User: The target is 2'-5' RNA ligase from Actinomycetes: MSHAAEQAPIVVSARLDATAQEFFDTLRRRHFPADRLVVGAHLTLFHAIPGDALGEVLADLRDCVPSGPVTAPVRPPRSLGRGVAYDLDAPALVELHRRLRERWAPLLTRQDAQPLRPHVTVQNKVTPEQARRTLELLAAQERPAAAVSDGVEVWRYVGGPWEPVTTVEFG

The starting nanobody, numbered sequentially, is: QVQLQESGGGLVQAGGSLRLSCAASGSDIDNGIMTWYRQAPGKQREWVATMYKNRPATYASSVEGRFTLSRDNAKNTVYLQMNSLKPEDTAVYYCNLFLDGEQYWGQGTQVTVSS

The two are predicted to dock like this:
């Protein structure tokens, strides 16, 4: 087995229940520019952890993940300026991120070192006018009352669709 | 507006060297992660190497020991020094900045290694 020479950057995201995931994926397919749509809807915890740290990442995730599923109310959609996202009220994910942020501090980019605001982006990279119209449309539509997260997913950022590595389950 | 421009590609014989540059404008390269990818005709884009601020760069196994990343923060530029080039290194090389949840790509620079 080759050592850690396969070391593309690591992405960590929260797994969402199938119903919430499909809701967000449907909106993302509809509203994200098709020529820029590479990955499905996601709640990112960390965007770019050094790829040679996979062993440390997996060990720390297993140590720090919540003891069971996390219920996260889904807030009304909000503007990103050039897109639209839904915030999720997920204190357990914020705390997970905070614990990992402390452990991984020398590894993190500036963006990953910021406190987590859990959210799922369904549109980005559009004009501000298109984002405003999408926000008005989505604010008038039903959304799930909550999403449930029961694990985190670990991926490699390989320049296209994310490549799966593993899932670390809560519990 | 973040923009990236690669340069330094060309035709070289096997065993030769090239240095690629990726110049960034519209953001400081230290604000995110700079990564090189490459794509050969008919193949999926593959990761080559990633530059980190406070940690040694990492490399794909196929290029480790032959390619070296460096940066010049005053010029907001990342370099990929490619030594001992092989025909299988032939590809369009792209730089990527991953910043604030967004990916920014250059237009690519062609590297062709003749046997």
């Amino acid at each position: 087995m080759s050592h850690a020479a396969e070391q593309a950057p690591i992405v960590v995201s929260a797994r969402l229940d199938a119903t919430a995931q499909e809701f967000f994926d449907t909106l993302r397919r509809r509203h994200f520019p098709a020529d820029r749509l590479v990955v499905g809807a996601h709640l990112t915890l960390f965007h770019a952890i050094p790829g040679d740290a996979l062993g440390e990442v997996l060990a720390d995730l297993r140590d720090c993940v919540p003891s069971g599923p996390v219920t996260a109310p889904v807030r009304p959609p909000r503007s990103l300026g050039r897109g639209v996202a839904y915030d999720l009220d997920a204190p357990a994910l914020v705390e997970l991120h905070r614990r990992l942020r402390e452990r991984w501090a020398p590894l993190l980019t500036r963006q990953d070192a910021q406190p987590l605001r859990p959210h799922v982006t369904v549109q980005n990279k559009v004009t501000p006018e298109q984002a405003r119209r999408t926000l008005e449309l989505l604010a008038a539509q039903e959304r799930p009352a909550a999403a449930v997260s029961d694990g985190v997913e670990v991926w490699r950022y390989v320049g296209g669709p994310w490549e799966p590595v593993t899932t670390v389950e809560f519990g | 507006q973040v923009q990236l421009q690669e340069s330094g590609g060309g035709l070289v014989q096997a065993g030769g060297s090239l240095r690629l540059s990726c110049a960034a404008s519209g953001s400081d390269i230290d604000n995110g992660i700079m990564t090189w990818y490459r794509q050969a005709p008919g193949k999926q884009r593959e990761w080559v190497a990633t530059m980190y601020k406070n940690r040694p760069a990492t490399y794909a196994s196929s290029v480790e020991g032959r390619f070296t990343l460096s940066r010049d923060n005053a010029k907001n530029t990342v370099y990929l020094q490619m030594n001992s080039l092989k025909p299988e290194d032939t590809a369009v090389y792209y730089c990527n900045l991953f910043l604030d949840g967004e990916q920014y790509w250059g237009q690519g620079t062609q590297v062709t290694v003749s046997s």

Reply: All structures and binding effects here are computed predictions, not laboratory measurements.

User: Rank the binder variant Y59→I plus Q103→T against the start: which binds more strongly?

Reply: The start is predicted to, and remains the incumbent. Its Q103 hydrogen-bonds to and rests against target Y157, while Y59 has no lasting contact. The variant cannot be placed reliably, so disruption at Y157 is only a possible cause.

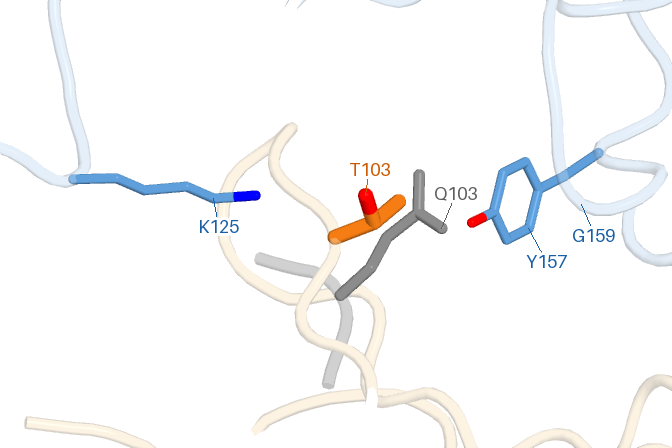
Q103→T near target K125, Y157 and G159, with the old side chain gray, the new orange and target residues blue. In every panel, a dashed line is a polar contact in that particular model; a bond that most other predictions lack is treated as absent in the text.

User: Is I33→L with R55→L favourable for binding?

Reply: No, the prediction is strongly unfavourable. Binder I33 sits against target A48 and T109, while R55 lies along target P50 and L107 and forms a salt bridge with D52. Leucine cannot keep that bridge, but no dependable pose emerges, and either edit could be responsible.

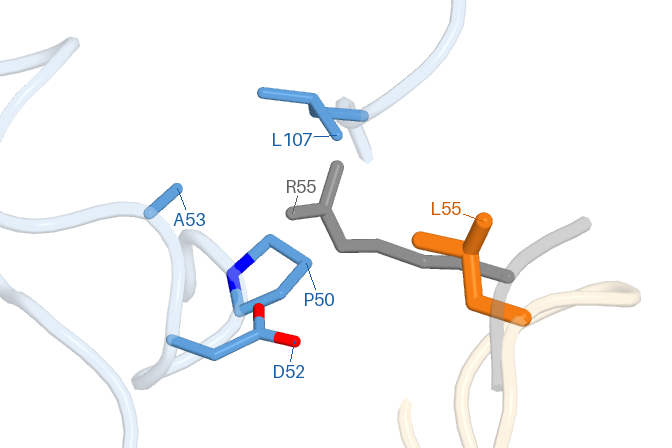
R55→L beside target P50, D52 and L107.

User: Does L99→A with E102→D tend to improve or spoil binding?

Reply: Neither, by prediction, so the incumbent stays. Binder position 99 only grazes target Q111 either way. The shorter D102 loses the hydrogen bond and packing with target N124 but keeps the K125 salt bridge, suggesting that the N124 contact is dispensable.

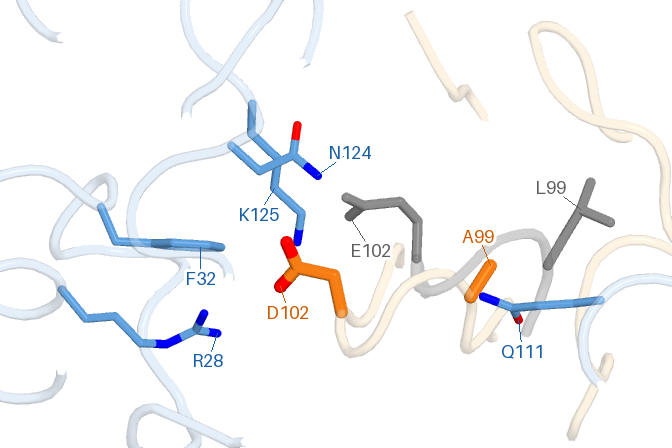
L99→A and E102→D with target Q111, N124 and K125.

User: How does I33→M with Q103→D alter recognition of the target?

Reply: Predicted recognition improves, making this the incumbent. Binder M33 keeps target A48 and trades T109 for P9. D103 retains the hydrogen bond to target Y157 without the packing, and binder E102 stops leaning on target K125. Neither edit can be credited alone.

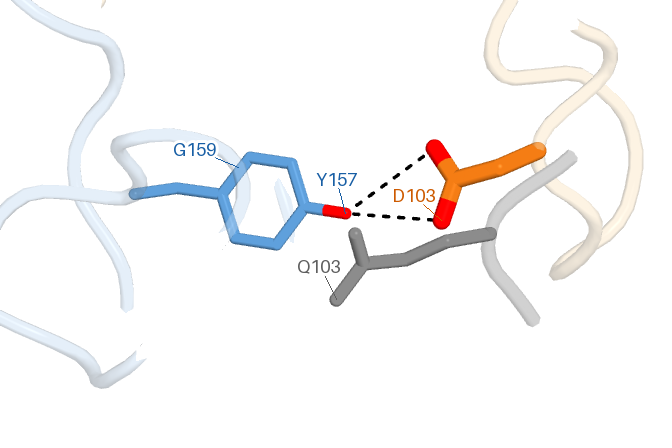
Q103→D beside target Y157 and G159.

User: Which binds more strongly, K53→R or the incumbent?

Reply: They look equivalent in the predictions, so lysine stays. Binder K53 has no consistent contact. Arginine hydrogen-bonds to the backbone of target L108 but approaches the positive R110, so attraction and repulsion may cancel.

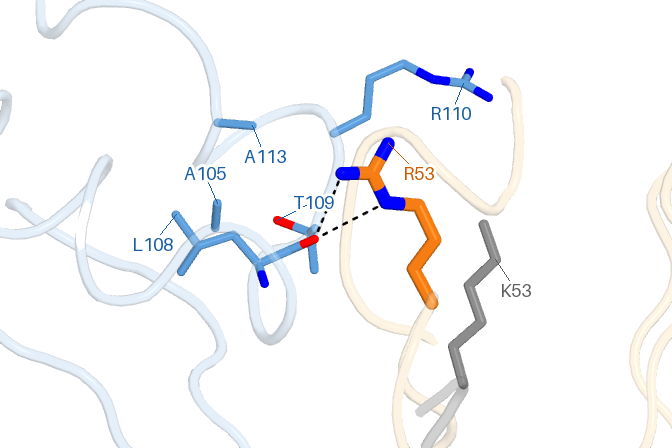
K53→R near target L108, T109 and R110.

User: Is E102→D alone a favourable edit?

Reply: It is predicted to be neutral and is not kept. In this incumbent, E102 has no stable partner, whereas D102 touches target K125. Binder D30 and N31 add backbone hydrogen bonds with target R110 and Q111, and binder W47 leaves target A5, with no net benefit.

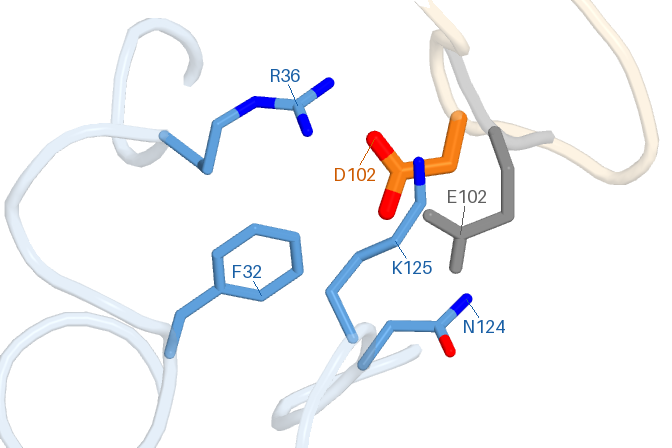
E102→D near target N124 and K125, with the old binder laid onto the new pose.

User: Does Y52→W improve or spoil binding?

Reply: It seems to do neither in the model, so tyrosine stays. Binder Y52 rests on target P50 and hydrogen-bonds to the G51 backbone. Tryptophan spreads across target P9, A48, I49 and P50, perhaps offsetting the loss of that bond and another between binder T58 and target Q7.

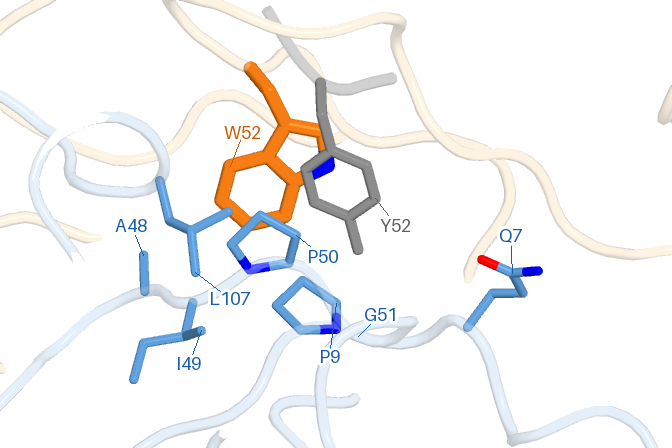
Y52→W among target P9, A48, I49, P50 and G51.

User: What does F98→I do to recognition?

Reply: Computed recognition is about the same, and the incumbent stands. Binder F98 contacts target H47, whereas isoleucine meets A48 and Y157. Binder M33 also reaches target I49 and P50. An aromatic ring seems optional here when another hydrophobic side chain replaces it.

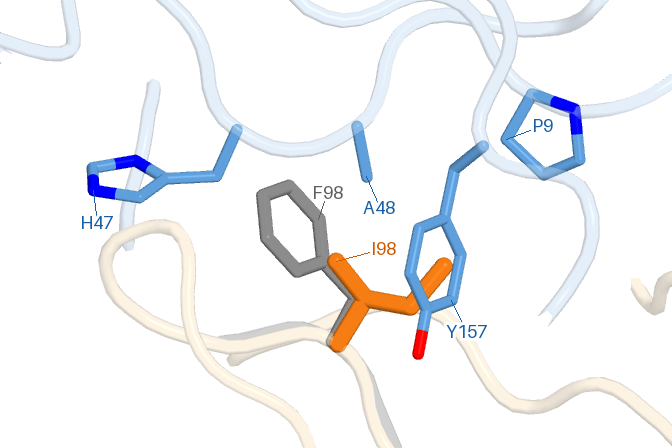
F98→I near target H47, A48 and Y157, with the old binder superimposed on the new pose.

User: How does Y52→M with T58→H rank against the incumbent?

Reply: The incumbent is expected to bind more strongly. Binder M52 keeps target P50 but loses the G51 hydrogen bond. H58 still touches target Q7 and D52, bonding to Q7 but no longer to its backbone. Binder R45 and W47 also lose contacts, so the cost may be distributed.

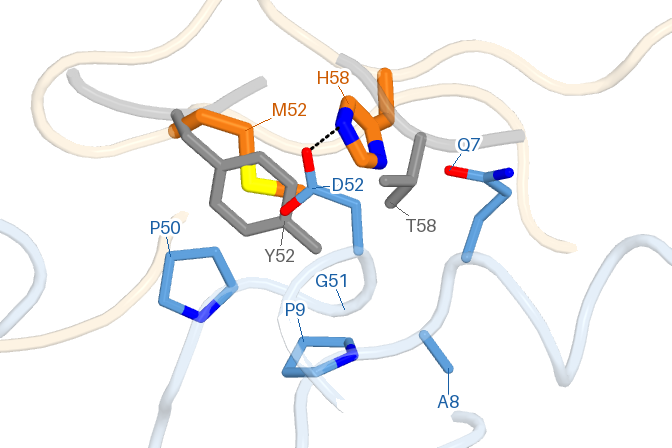
Y52→M and T58→H with target Q7, P50, G51 and D52.

User: Would D100→G be favourable?

Reply: No, predicted binding is far weaker. Binder D100 has no persistent contact in the incumbent, and glycine merely brushes target Q111. Binder Y52 shifts its hydrogen bond from target G51 to L108. These contacts do not explain so large a loss; glycine may loosen the CDR3 loop.

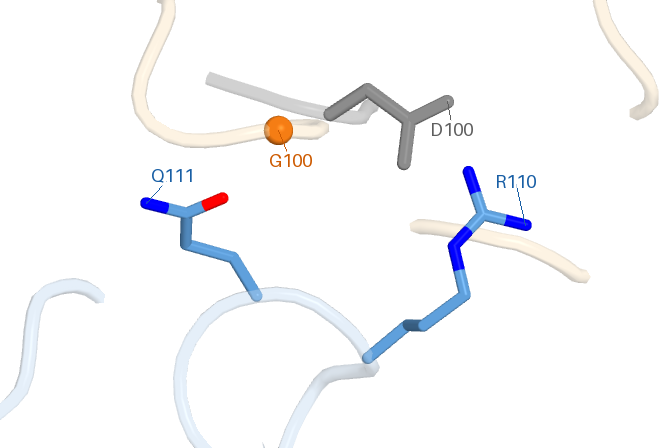
D100→G near target R110 and Q111.

User: Does T50→Q with Y52→I help or spoil binding?

Reply: It spoils predicted binding badly, leaving no trustworthy pose. In the incumbent, T50 lies against target P9, and Y52 engages target P50 and G51. Glutamine might crowd P9, and isoleucine lacks tyrosine's hydroxyl, but their effects cannot be separated.

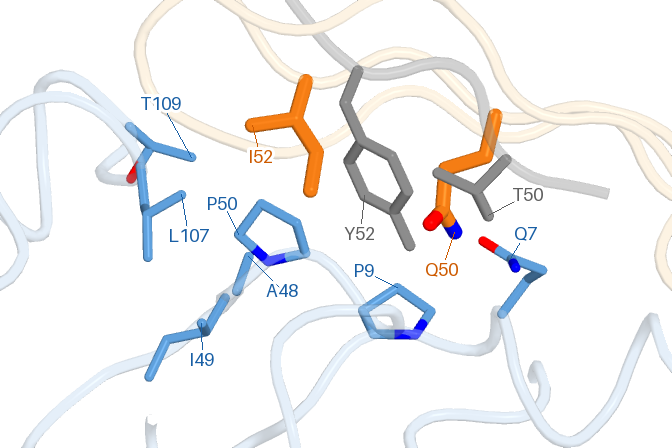
T50→Q and Y52→I near target P9, A48 and P50.

User: How does M33→L with D103→E affect recognition?

Reply: Modelled recognition worsens sharply. The incumbent's M33 contacts target P9 and A48, and its D103 hydrogen-bonds to target Y157. Leucine's branching or glutamate's extra length could fit poorly, but the variant's placement is too uncertain to tell.

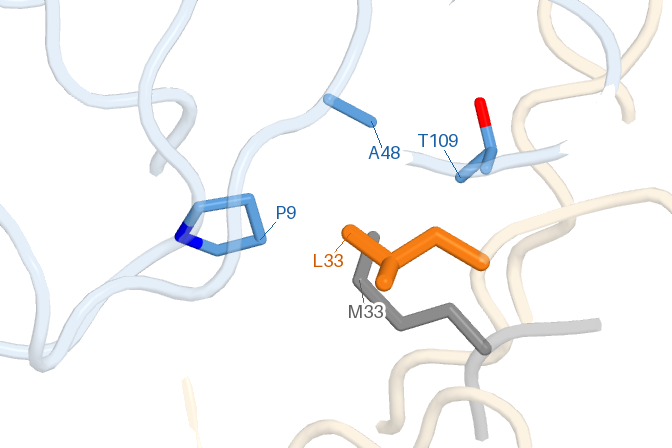
M33→L beside target P9, A48 and T109.

User: Rank Y52→N plus D103→S against the incumbent.

Reply: Their predicted binding is similar, so neither edit carries forward. Binder N52 keeps target P50 without the G51 bond, and S103 preserves the hydrogen bond to target Y157. This suggests that position 103 can do without a negative charge.

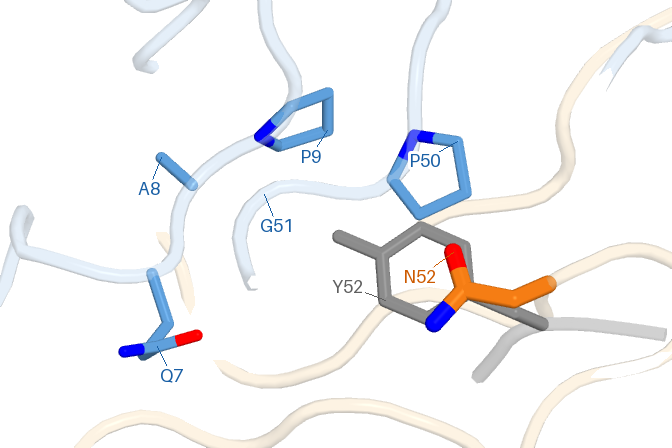
Y52→N near target P9, P50 and G51.

User: Is G101→D favourable for binding?

Reply: Yes, the predicted gain is large, and this becomes the incumbent. Binder G101 hardly reaches target Q111, while D101 hydrogen-bonds to it through its own backbone. Binder N31 also settles against target R110. Those changes seem modest for the gain; replacing flexible glycine may also steady the loop.

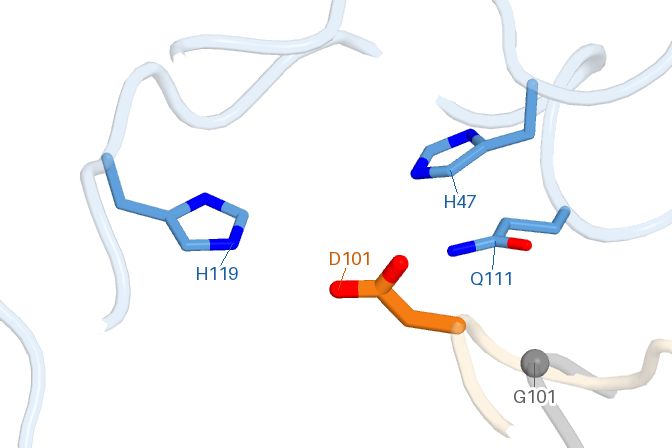
G101→D with target H47, Q111 and H119.

User: Does N31→Y with M33→L tend to improve or spoil binding?

Reply: It is predicted to spoil it severely. Binder Y31 keeps target R110 and adds Q111, while L33 keeps target P9 and A48 but loses the Y157 contact methionine makes in this incumbent. Salt bridges form from binder D28 and D30 to target R110, but binder R45, W47 and Y52 lose contacts. Leucine at 33 again accompanies a large loss, though never as a lone edit.

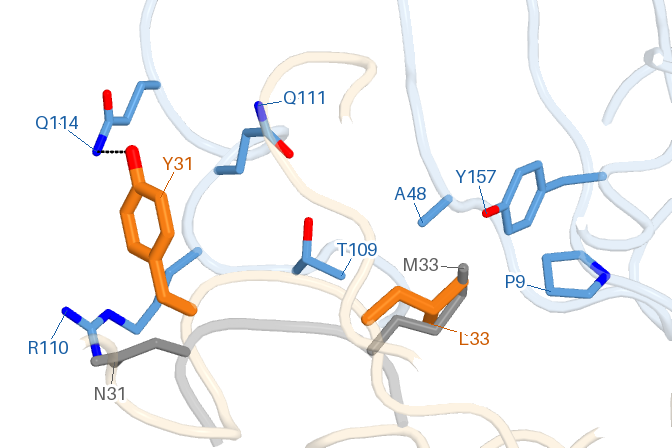
N31→Y and M33→L with target P9, A48, R110, Q111 and Y157.

User: How does M33→A with T58→L alter recognition?

Reply: Predicted recognition improves, and both edits are kept. Binder A33 gives up packing against target P9, A48 and Y157, only skimming A48 and T109. L58 leaves target Q7, retains G51 and D52, and adds P50. Binder D28 and D30 gain salt bridges to target R110. Leucine's nonpolar contact with proline may help, as may the room alanine frees, but neither is isolated.

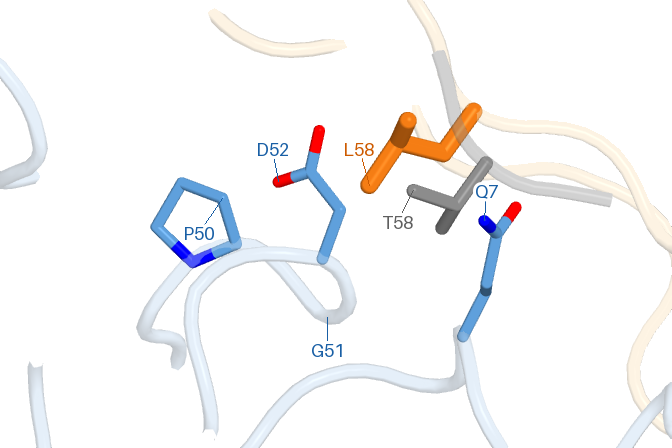
T58→L beside target Q7, P50, G51 and D52.

User: Which design is best overall?

Reply: The design carrying I33→A, T58→L, G101→D and Q103→D, predicted to bind far better than the start: QVQLQESGGGLVQAGGSLRLSCAASGSDIDNGAMTWYRQAPGKQREWVATMYKNRPALYASSVEGRFTLSRDNAKNTVYLQMNSLKPEDTAVYYCNLFLDDEDYWGQGTQVTVSS

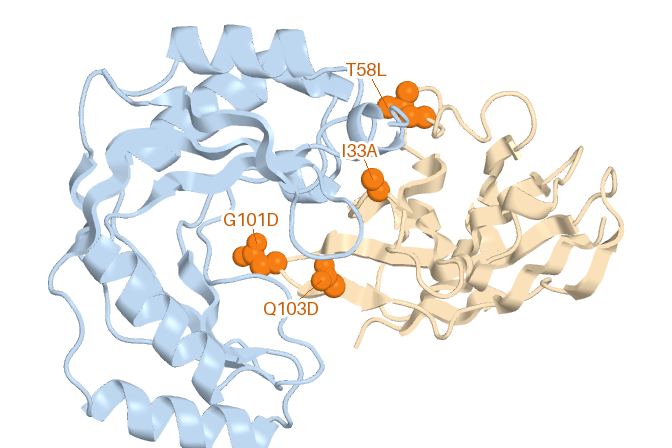
The final complex, with the target pale blue, the binder pale orange and side chains differing from the start as orange spheres.

User: What does this target want from a binder?

Reply: The predictions most clearly favour aspartate at binder position 101. In the final model it touches target H42 and hydrogen-bonds to T44, H47 and H119, polar partners suited to a carboxylate. Nearby, they favour a hydrophobic residue at 98, an acid at 102 facing target K125, and a small hydrogen-bonding residue at 103 for target Y157.

Elsewhere, the favoured design pairs small A33 with nonpolar L58. Binder D28 and D30 complement target R110, and binder R55 complements target D52. Framework Y37 and W47 cover the target around Y157 and P9 respectively, though no variant edits them.

The predictions disfavour glycine at binder position 100. With less certainty, because the edits come paired, they also disfavour leucine at 33 and changing Y52 together with T50 or T58. Extra contacts alone do not ensure stronger predicted binding.